# A nanobody against the helical face of a DUF982 protein

The surface covered by this nanobody was mostly helical. It offered a hydrophobic patch of methionine and leucine side chains, bordered by charged residues, with polar loop residues to one side. It belonged to a DUF982 domain-containing protein from Hyphomicrobiales.

Target sequence: MMDNKPFETPVVVELGHVGKYRQIRSAQEAAECLMTVWPLNRGPRHRDALDTCLKVLEGYRSTADARRALIEAARESEVLVPDDRLSDDRLH

Starting nanobody (VHH, 120 residues): EVQVVESGGGLVQPGGSLRLSCAASGFSISDYNAFAGWYRQAPGNQHERVAIIFSSGGTDYPDSVKGRFTISRDNAKNTGYLQMNSLKSEDTAVYYCAALDFDRSSRRYWGQGTQVTVSS

A model of the two together, with the target as the first chain:
Amino acid sequence: MMDNKPFETPVVVELGHVGKYRQIRSAQEAAECLMTVWPLNRGPRHRDALDTCLKVLEGYRSTADARRALIEAARESEVLVPDDRLSDDRLH
Amino acid sequence: EVQVVESGGGLVQPGGSLRLSCAASGFSISDYNAFAGWYRQAPGNQHERVAIIFSSGGTDYPDSVKGRFTISRDNAKNTGYLQMNSLKSEDTAVYYCAALDFDRSSRRYWGQGTQVTVSS
Repeated sequence: MMDNKPFETPVVVELGHVGKYRQIRSAQEAAECLMTVWPLNRGPRHRDALDTCLKVLEGYRSTADARRALIEAARESEVLVPDDRLSDDRLH
Repeated sequence: EVQVVESGGGLVQPGGSLRLSCAASGFSISDYNAFAGWYRQAPGNQHERVAIIFSSGGTDYPDSVKGRFTISRDNAKNTGYLQMNSLKSEDTAVYYCAALDFDRSSRRYWGQGTQVTVSS
């Protein structure tokens, strides 16, 4: 039976418009973001992150693996929000 | 209770088409926190994902079926579909739909499966 276990710590990305942050809290949310709202400037890390997230949901990989892969995809597409820029008033 | 029920399997010749249905109850397939997917299992093999659709409309397929299989949904009927074209003998398997309801225990629910046999 598959499971969408949450990430230990959310990944925050800036998608679409400047200042439009999204907090990604699980492998399921990550897969949805990678499939539907990810920027066009994507590369091999995007495919790897999506495959890893789906494998986590299928029970073959850990949520830590998916979180790590998502960070790399976010870095590749230049949408990763570093921890020193985070605050609650920037999460919409 | 969350349930999914597959239907539409059968025997078909190579090159033929089938449309599988996945009727869902106990949750909405259009919910942002839910998705539906199609998996298959041939004897001696593990489950293989063949199509996935998220509530947002995002889809994904492995290379083995890309261009031949199309996942879709009818939110008004709370039903998912898998259109399978250009079927090959290697597509022979039991096909399952799966649903995930994030508002309830994060469990994935499988249906009973529907047999698809592609035989010349």

Numbering runs sequentially along each chain and follows no antibody scheme. All structures and outcomes were computed, and none was measured in an experiment. Each step compared a variant with the working design, meaning the best one up to that point, and its edits were carried forward only if it ranked higher.

In the starting model, binder Phe54, in the second of the three binding loops (CDR2), lay against target Ala31, Glu32 and Met35. Salt bridges joined binder Arg49 to target Glu58 and binder Asp60 to target Arg47, while binder Phe102 in CDR3 rested on target Asn4 and Gln28.

## Around the rim of the helical face

Step 1 made the CDR2 edit p.Ser55Gly, and the prediction was essentially unchanged. The serine had only grazed target Glu32, and glycine made no lasting contact. The hydroxyl therefore seemed to contribute little, but with nothing gained by its removal, the working design kept Ser55.

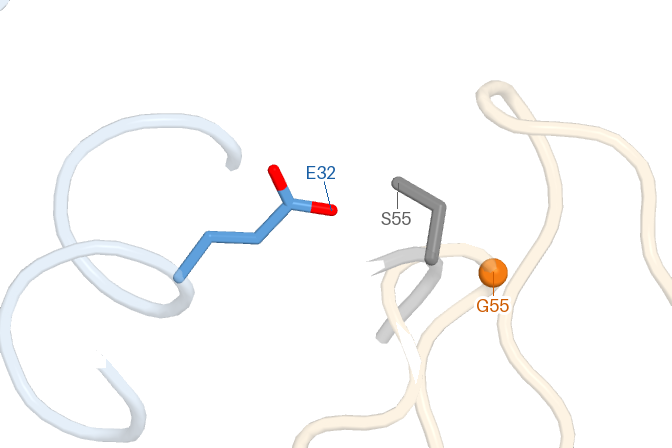
The edit p.Ser55Gly beside target Glu32, with the old side chain in gray, the new residue in orange and the target in blue. The close-ups each come from a single predicted structure, whose polar contacts are dashed; the text counts only contacts that most of the models share.

In step 2, p.Tyr32Lys in CDR1 came out ahead in the prediction and entered the working design. Tyrosine had leaned on target Glu32, whereas lysine formed a backbone hydrogen bond to target Gln28. Elsewhere, binder Arg108 gained a hydrogen bond to target Tyr60. The lysine formed no salt bridge, so the benefit may have come from how the loop settled more than from the added charge.

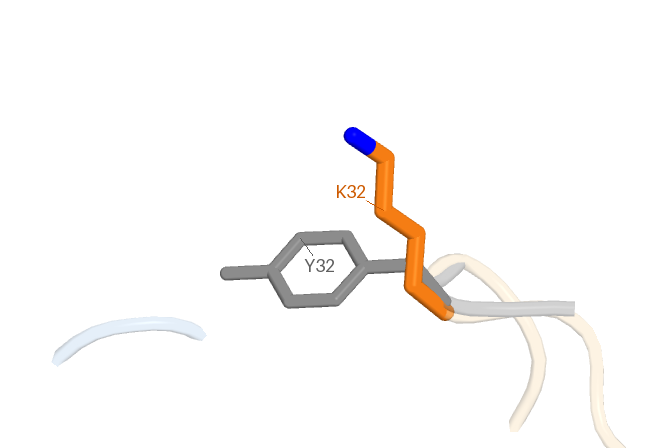
The edit p.Tyr32Lys, with the old binder laid onto the new pose and no target residue close enough to be drawn.

Step 3 introduced p.Asp60Tyr in CDR2, which underperformed in silico and was dropped. The aspartate had paired with target Arg47 and touched target Leu50, although it also sat near the like charge of target Asp51. The variant could not be placed with confidence, so its contacts were uncertain. Losing the salt bridge was a plausible cost, since a neutral tyrosine cannot form one.

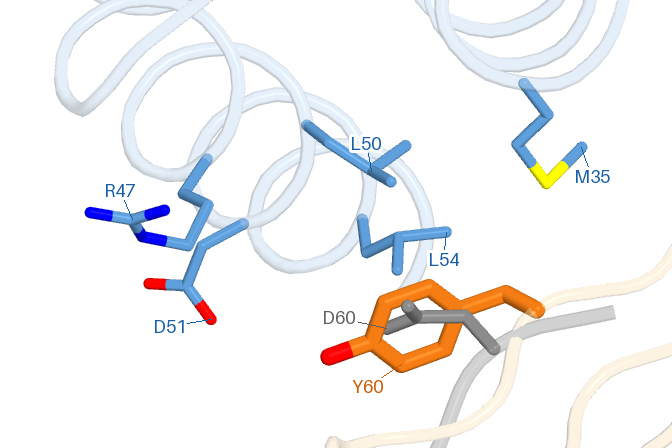
The edit p.Asp60Tyr among target Met35, Arg47, Leu50, Asp51 and Leu54.

With p.Ser106Trp in CDR3, step 4, the modelled interface deteriorated, and serine stayed. At this stage the serine had no stable partner on the target. Tryptophan reached target Leu57 and Glu58, but binder Arg108 stopped resting on target Tyr60. The bulky indole may have disturbed the loop around it, a reminder that added contact need not mean a better fit.

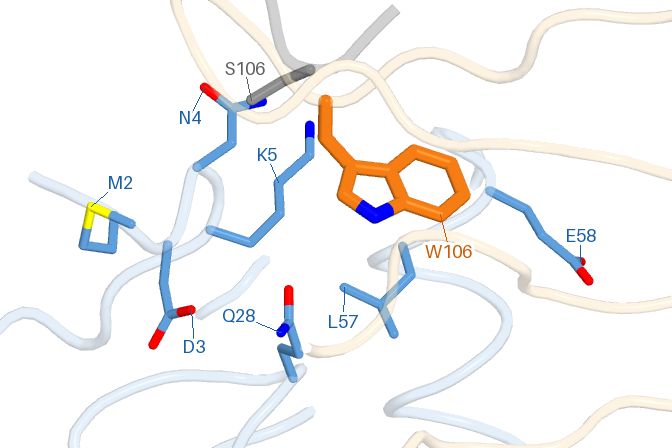
The edit p.Ser106Trp with target residues including Asn4, Lys5, Leu57 and Glu58.

Step 5 tried p.Lys32His in CDR1 and finished about level with the working design. Histidine preserved the backbone hydrogen bond to target Gln28 and added contact with target Met1, while binder Leu100 settled against target Leu57. Two quite different side chains thus performed alike, consistent with their shared backbone bond being the useful feature. Lys32 remained.

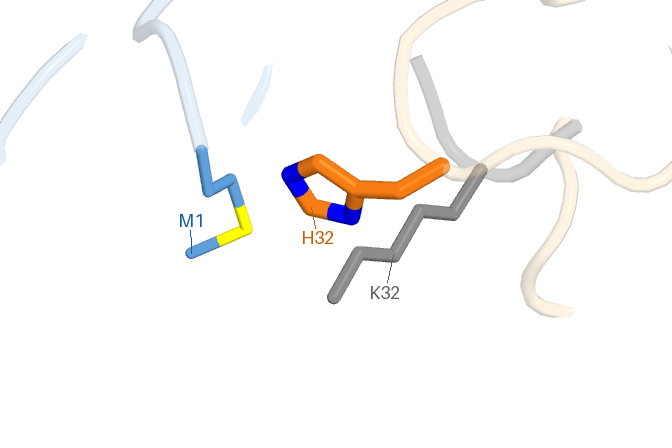
The edit p.Lys32His next to target Met1.

## The hydrophobic patch and its borders

Step 6 combined p.Gly58Leu in CDR2 with p.Leu100Ile in CDR3. The modelled interface improved greatly, and both edits were carried forward. Glycine had scarcely reached target Met35 and Thr36, whereas leucine packed against both. Binder position 100 exchanged a glancing contact with target Leu57 for packing against target Glu58.

Other contacts moved too. Binder Phe35 met target Glu58, and binder Arg104 gained backbone hydrogen bonds to target Asn4 and Lys5. Binder Phe54 left target Ala31 and Glu32, and binder Arg108 lost its packing against target Glu58. Covering a methionine with an aliphatic side chain is generally favorable, but neither edit was tested alone, so the credit belonged to the pair.

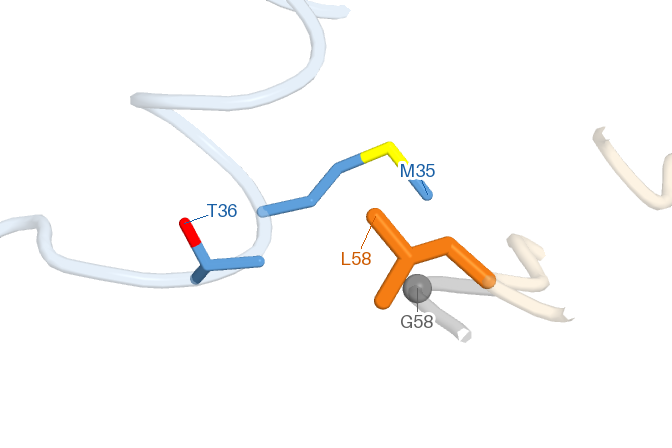
The edit p.Gly58Leu beside target Met35 and Thr36.

Step 7 paired p.Asp60Tyr with p.Ile100Ala, and the variant came out far behind in the prediction. Tyrosine traded the salt bridge to target Arg47 for packing against target Met35, Leu50 and Leu54, while the short alanine lost contact with target Glu58.

The whole pose shifted. Binder Phe54 met target Gln28, and binder Ser56 and Leu58 met target Glu32, but binder Asn33 and Ile52 lost hold of target Asn4 and Leu54, respectively. The tyrosine had already fared poorly alone, though its share of this larger loss could not be separated. Neither edit was kept.

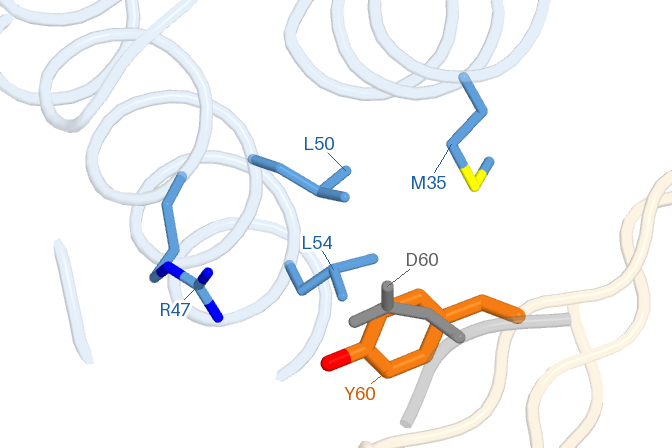
The edit p.Asp60Tyr with target Met35, Arg47, Leu50 and Leu54.

## CDR3 and the target's N-terminal loop

In step 8, p.Asp103Ser outperformed the working design in silico and was adopted. Both side chains merely brushed target Asn4, and binder Arg104 lost its backbone hydrogen bond to that residue. The edit removed a negative charge from CDR3, but the contacts did not explain the gain.

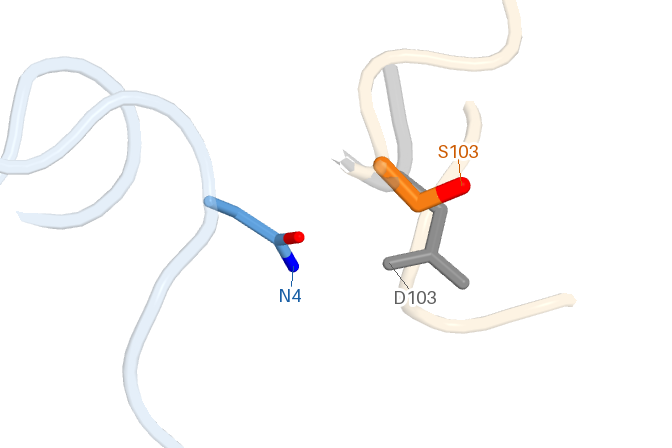
The edit p.Asp103Ser near target Asn4.

Step 9, p.Ser105Arg, made no appreciable difference to the prediction and was not retained. Like the serine, the arginine only skimmed target Lys5. A much longer, positively charged side chain found no new partner, suggesting that this position lay at the margin of the interface.

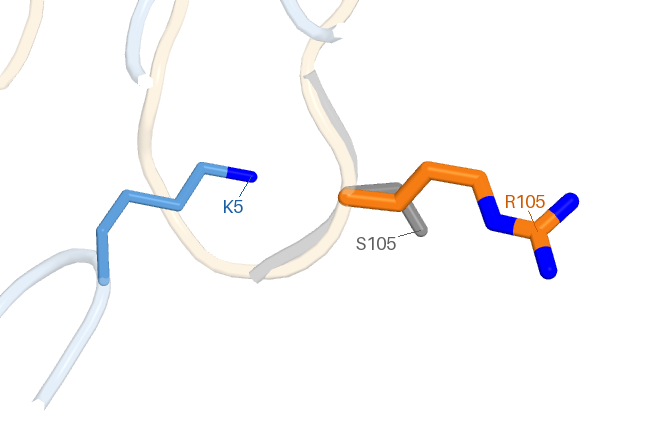
The edit p.Ser105Arg near target Lys5.

Step 10 tested p.Phe102Ile, and the modelled interface deteriorated. Phenylalanine had spanned target Asn4, Gln28 and Leu57, and isoleucine held the first and last of these but missed Gln28. Binder Ser106 also lost its hydrogen bond to the backbone of target Gly59. The shorter, branched side chain probably could not cover the ground that a flat ring did, and Phe102 stayed.

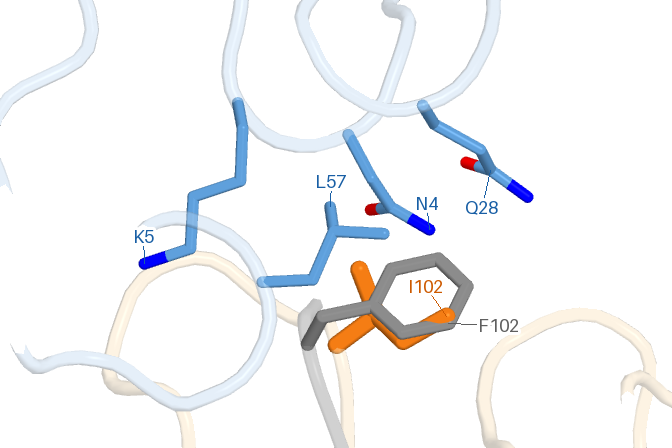
The edit p.Phe102Ile among target Asn4, Lys5, Gln28 and Leu57.

## Along the target helix from Arg47 to Glu58

Step 11 joined p.Phe35Tyr in CDR1 to p.Ser103Asp in CDR3. The pair underperformed in silico and was set aside. Phenylalanine had lain against target Leu57 and Glu58. Tyrosine packed against target Leu54 and Leu57 and hydrogen-bonded to target Glu58 and the backbone of target Leu54. Aspartate lost the serine's faint contact with target Asn4. Nearby, binder Ser106 gained packing against target Glu58, and binder Arg104 lost its backbone bond to target Lys5.

Because the second edit reversed step 8, it may have accounted for the decline. The effect of tyrosine alone remained unknown.

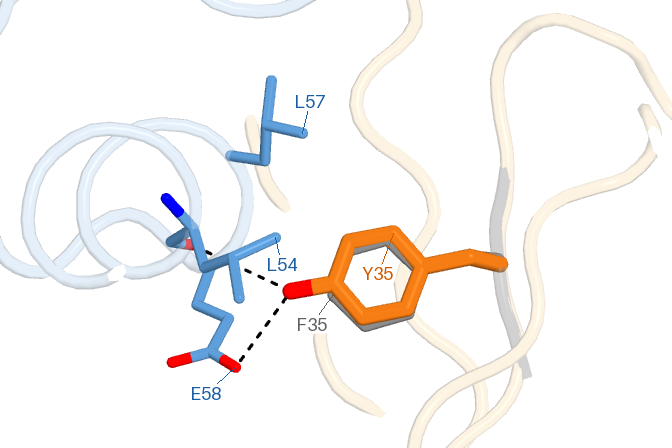
The edit p.Phe35Tyr beside target Leu54, Leu57 and Glu58.

In step 12, p.Asp60Arg came out far behind in the prediction and was discarded. Arginine touched target Leu50, but the salt bridge to target Arg47 was gone. Binder Lys66 no longer sat near that same target arginine, yet any relief from repulsion did not compensate. Replacing a negative charge with a positive one opposite a basic residue was the likely problem.

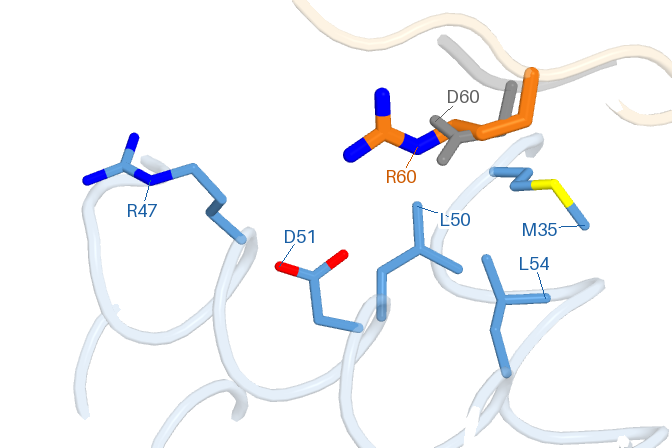
The edit p.Asp60Arg among target Met35, Arg47, Leu50, Asp51 and Leu54.

Step 13 made the edit p.Phe35Arg, and the modelled interface deteriorated sharply, leaving Phe35 in place. The ring had covered target Leu57 and Glu58. Arginine might seem a natural partner for that glutamate, but the variant had no reliable placement from which to read contacts. One possible reason was the cost of burying a strongly hydrated, charged group beside a leucine.

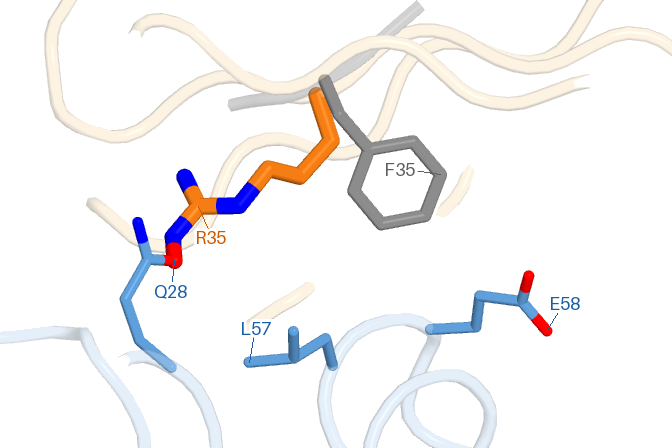
The edit p.Phe35Arg with target Gln28, Leu57 and Glu58.

Step 14 brought together p.Asp60Ile and p.Tyr61Phe in CDR2, which underperformed in silico by a wide margin and were not kept. Isoleucine lay against target Met35, Leu50 and Leu54 but could not pair with target Arg47, and phenylalanine lost the tyrosine's slight contact with that arginine. Binder Ile52 and Phe54 also came away from target Leu54 and Met35, respectively.

Neither edit was isolated. Still, every variant lacking binder Asp60 had fallen behind, which suggested that hydrophobic contact was a poor substitute for its salt bridge.

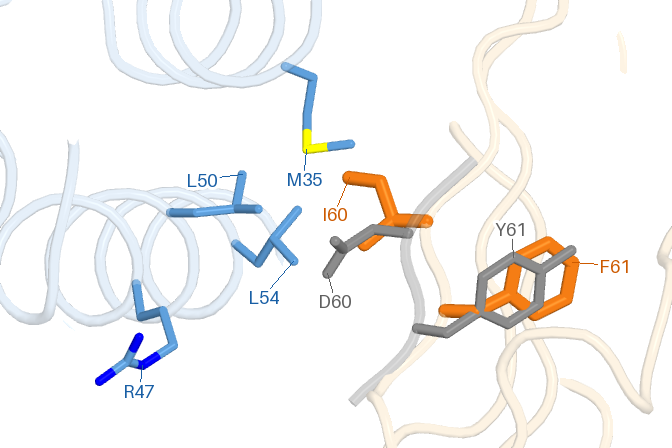
The edits p.Asp60Ile and p.Tyr61Phe with target Met35, Arg47, Leu50 and Leu54.

## CDR3 where the helix meets the loops

With p.Phe102Tyr in step 15, the prediction held steady. Tyrosine reproduced the ring's contacts with target Asn4, Gln28 and Leu57 and added a hydrogen bond to that glutamine. Such a bond can bring little net benefit, since both partners give up bonds to water. Read alongside step 10, this pointed to the aromatic ring as the important feature. The working design retained phenylalanine.

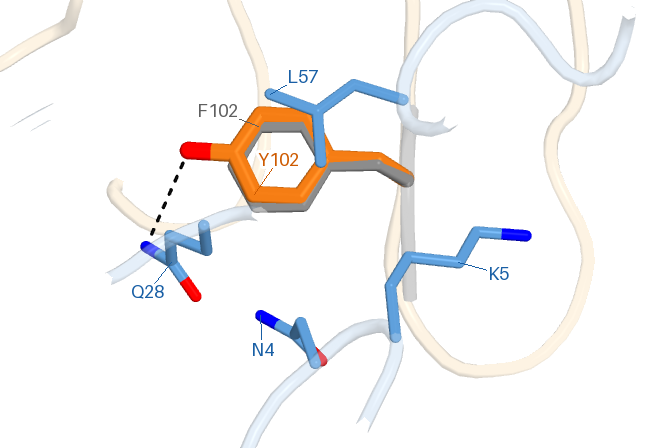
The edit p.Phe102Tyr among target Asn4, Lys5, Gln28 and Leu57.

Step 16, p.Arg108Ser, ranked about even with the working design and was not adopted. Arginine had hydrogen-bonded to the backbone of target Glu58 and had both bonded to and rested on target Tyr60. Serine hardly reached that glutamate. Binder Arg104 also lost its backbone bond to target Lys5, and binder Ser106 its bonds to the backbone of target Leu57 and Gly59. The contacts did not explain why so much could go at no evident cost.

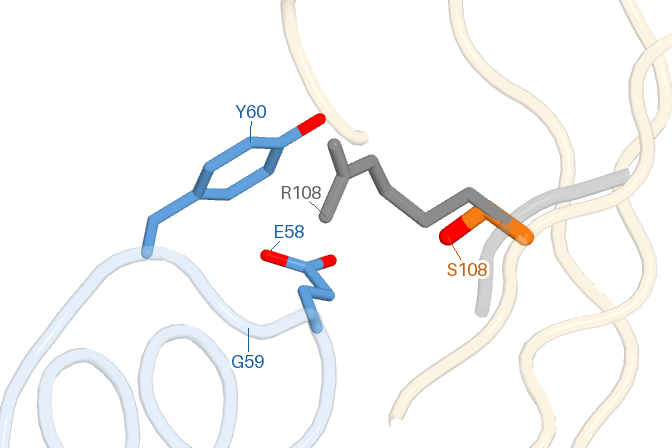
The edit p.Arg108Ser beside target Glu58, Gly59 and Tyr60.

Step 17 introduced p.Ser106Leu, which came out behind in the prediction and was dropped. By now the serine hydrogen-bonded to target Lys5 and to the backbone of target Leu57 and Gly59. Leucine replaced these bonds with packing against target Glu58 and Gly59. Binder Ile100 lost its packing against target Glu58, and binder Arg104 and Arg108 lost hydrogen bonds to target Lys5 and Tyr60, respectively. As with tryptophan, a larger side chain without a hydroxyl appeared to fit poorly.

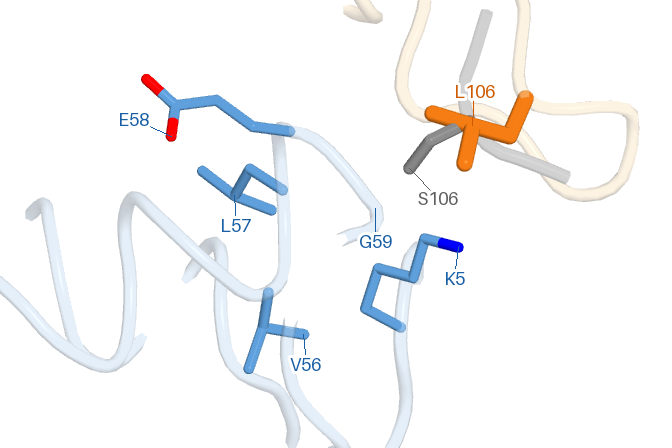
The edit p.Ser106Leu with target Lys5 and Val56 through Gly59.

In step 18, p.Ser106Thr left the ranking much as it was, so serine stayed. Threonine kept the hydrogen bond to target Lys5 but, like leucine, exchanged the backbone bonds for packing against target Glu58 and Gly59. The comparison suggested that small size and a hydroxyl able to reach the lysine mattered more than those backbone bonds.

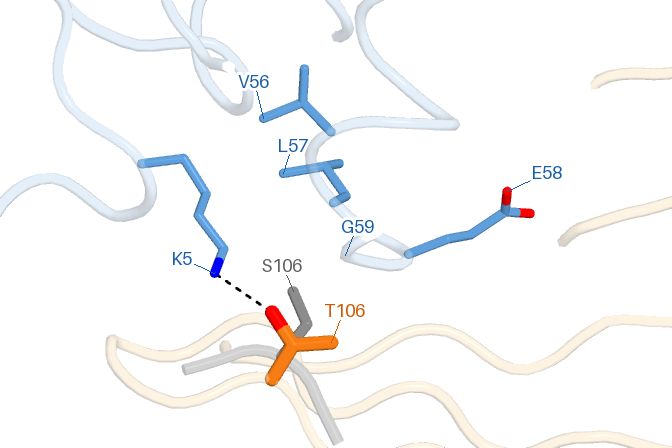
The edit p.Ser106Thr with target Lys5 and Val56 through Gly59.

Step 19 combined p.Phe102Leu with p.Ser106Pro. The modelled interface deteriorated severely, and neither edit was carried forward. Leucine held target Leu57 but missed target Asn4 and Gln28, while proline gave up all of the serine's hydrogen bonds and found no lasting contact. Binder Asn33, Phe35 and Arg104 also lost contacts with target Asn4, Glu58 and Lys5, respectively. Removing both ring and hydroxyl probably hurt, and proline may have constrained the loop, but these effects could not be separated.

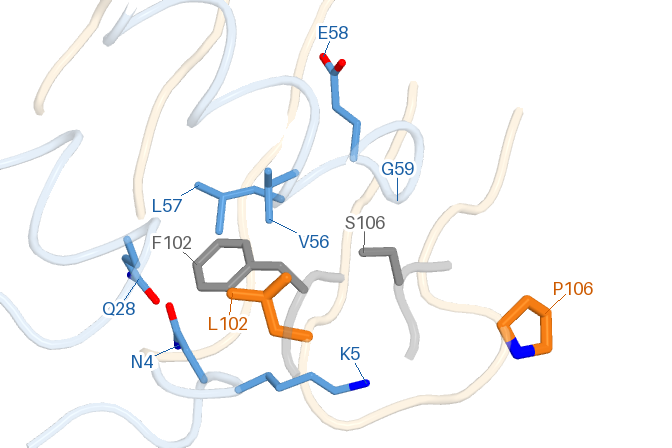
The edits p.Phe102Leu and p.Ser106Pro with target Asn4, Lys5, Gln28 and Val56 through Gly59.

## The interface as a whole

The best of the series was the working design from step 8, carrying p.Tyr32Lys, p.Gly58Leu, p.Leu100Ile and p.Asp103Ser. It came out far ahead of the start in the prediction, and its interface was modelled with confidence.

Final sequence: EVQVVESGGGLVQPGGSLRLSCAASGFSISDKNAFAGWYRQAPGNQHERVAIIFSSGLTDYPDSVKGRFTISRDNAKNTGYLQMNSLKSEDTAVYYCAAIDFSRSSRRYWGQGTQVTVSS

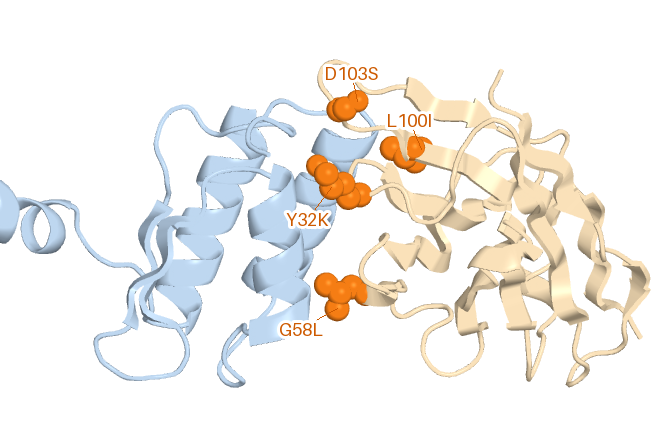
The whole final complex, with the target in pale blue, the binder in pale orange and the side chains that differ from the start as orange spheres.

Against this target, the predictions favored hydrophobic cover over the helices, flanked by complementary charges. Binder Phe35, Ile52 and Phe54 together covered target Met35, Leu54 and Leu57, and the aliphatic pair of binder Leu58 and Ile100 extended that cover at either side. Binder position 60 did best with an acidic side chain facing target Arg47. Binder framework residues Tyr39 and Arg49 engaged target Glu58, with the arginine also bridging to target Asp51, although neither was varied.

In the binder's CDR3, the predictions favored an aromatic ring at 102, serine over aspartate at 103, and a small hydroxyl-bearing residue at 106. In CDR1, lysine or histidine was preferred to tyrosine at 32. Binder positions 55, 105 and 108 each tolerated the one replacement tried. The changes to avoid were losing the binder's negative charge at 60, placing arginine at 35, swapping the ring at 102 for an aliphatic side chain, and adding hydrophobic bulk at 106, even when the replacement made new contacts of its own.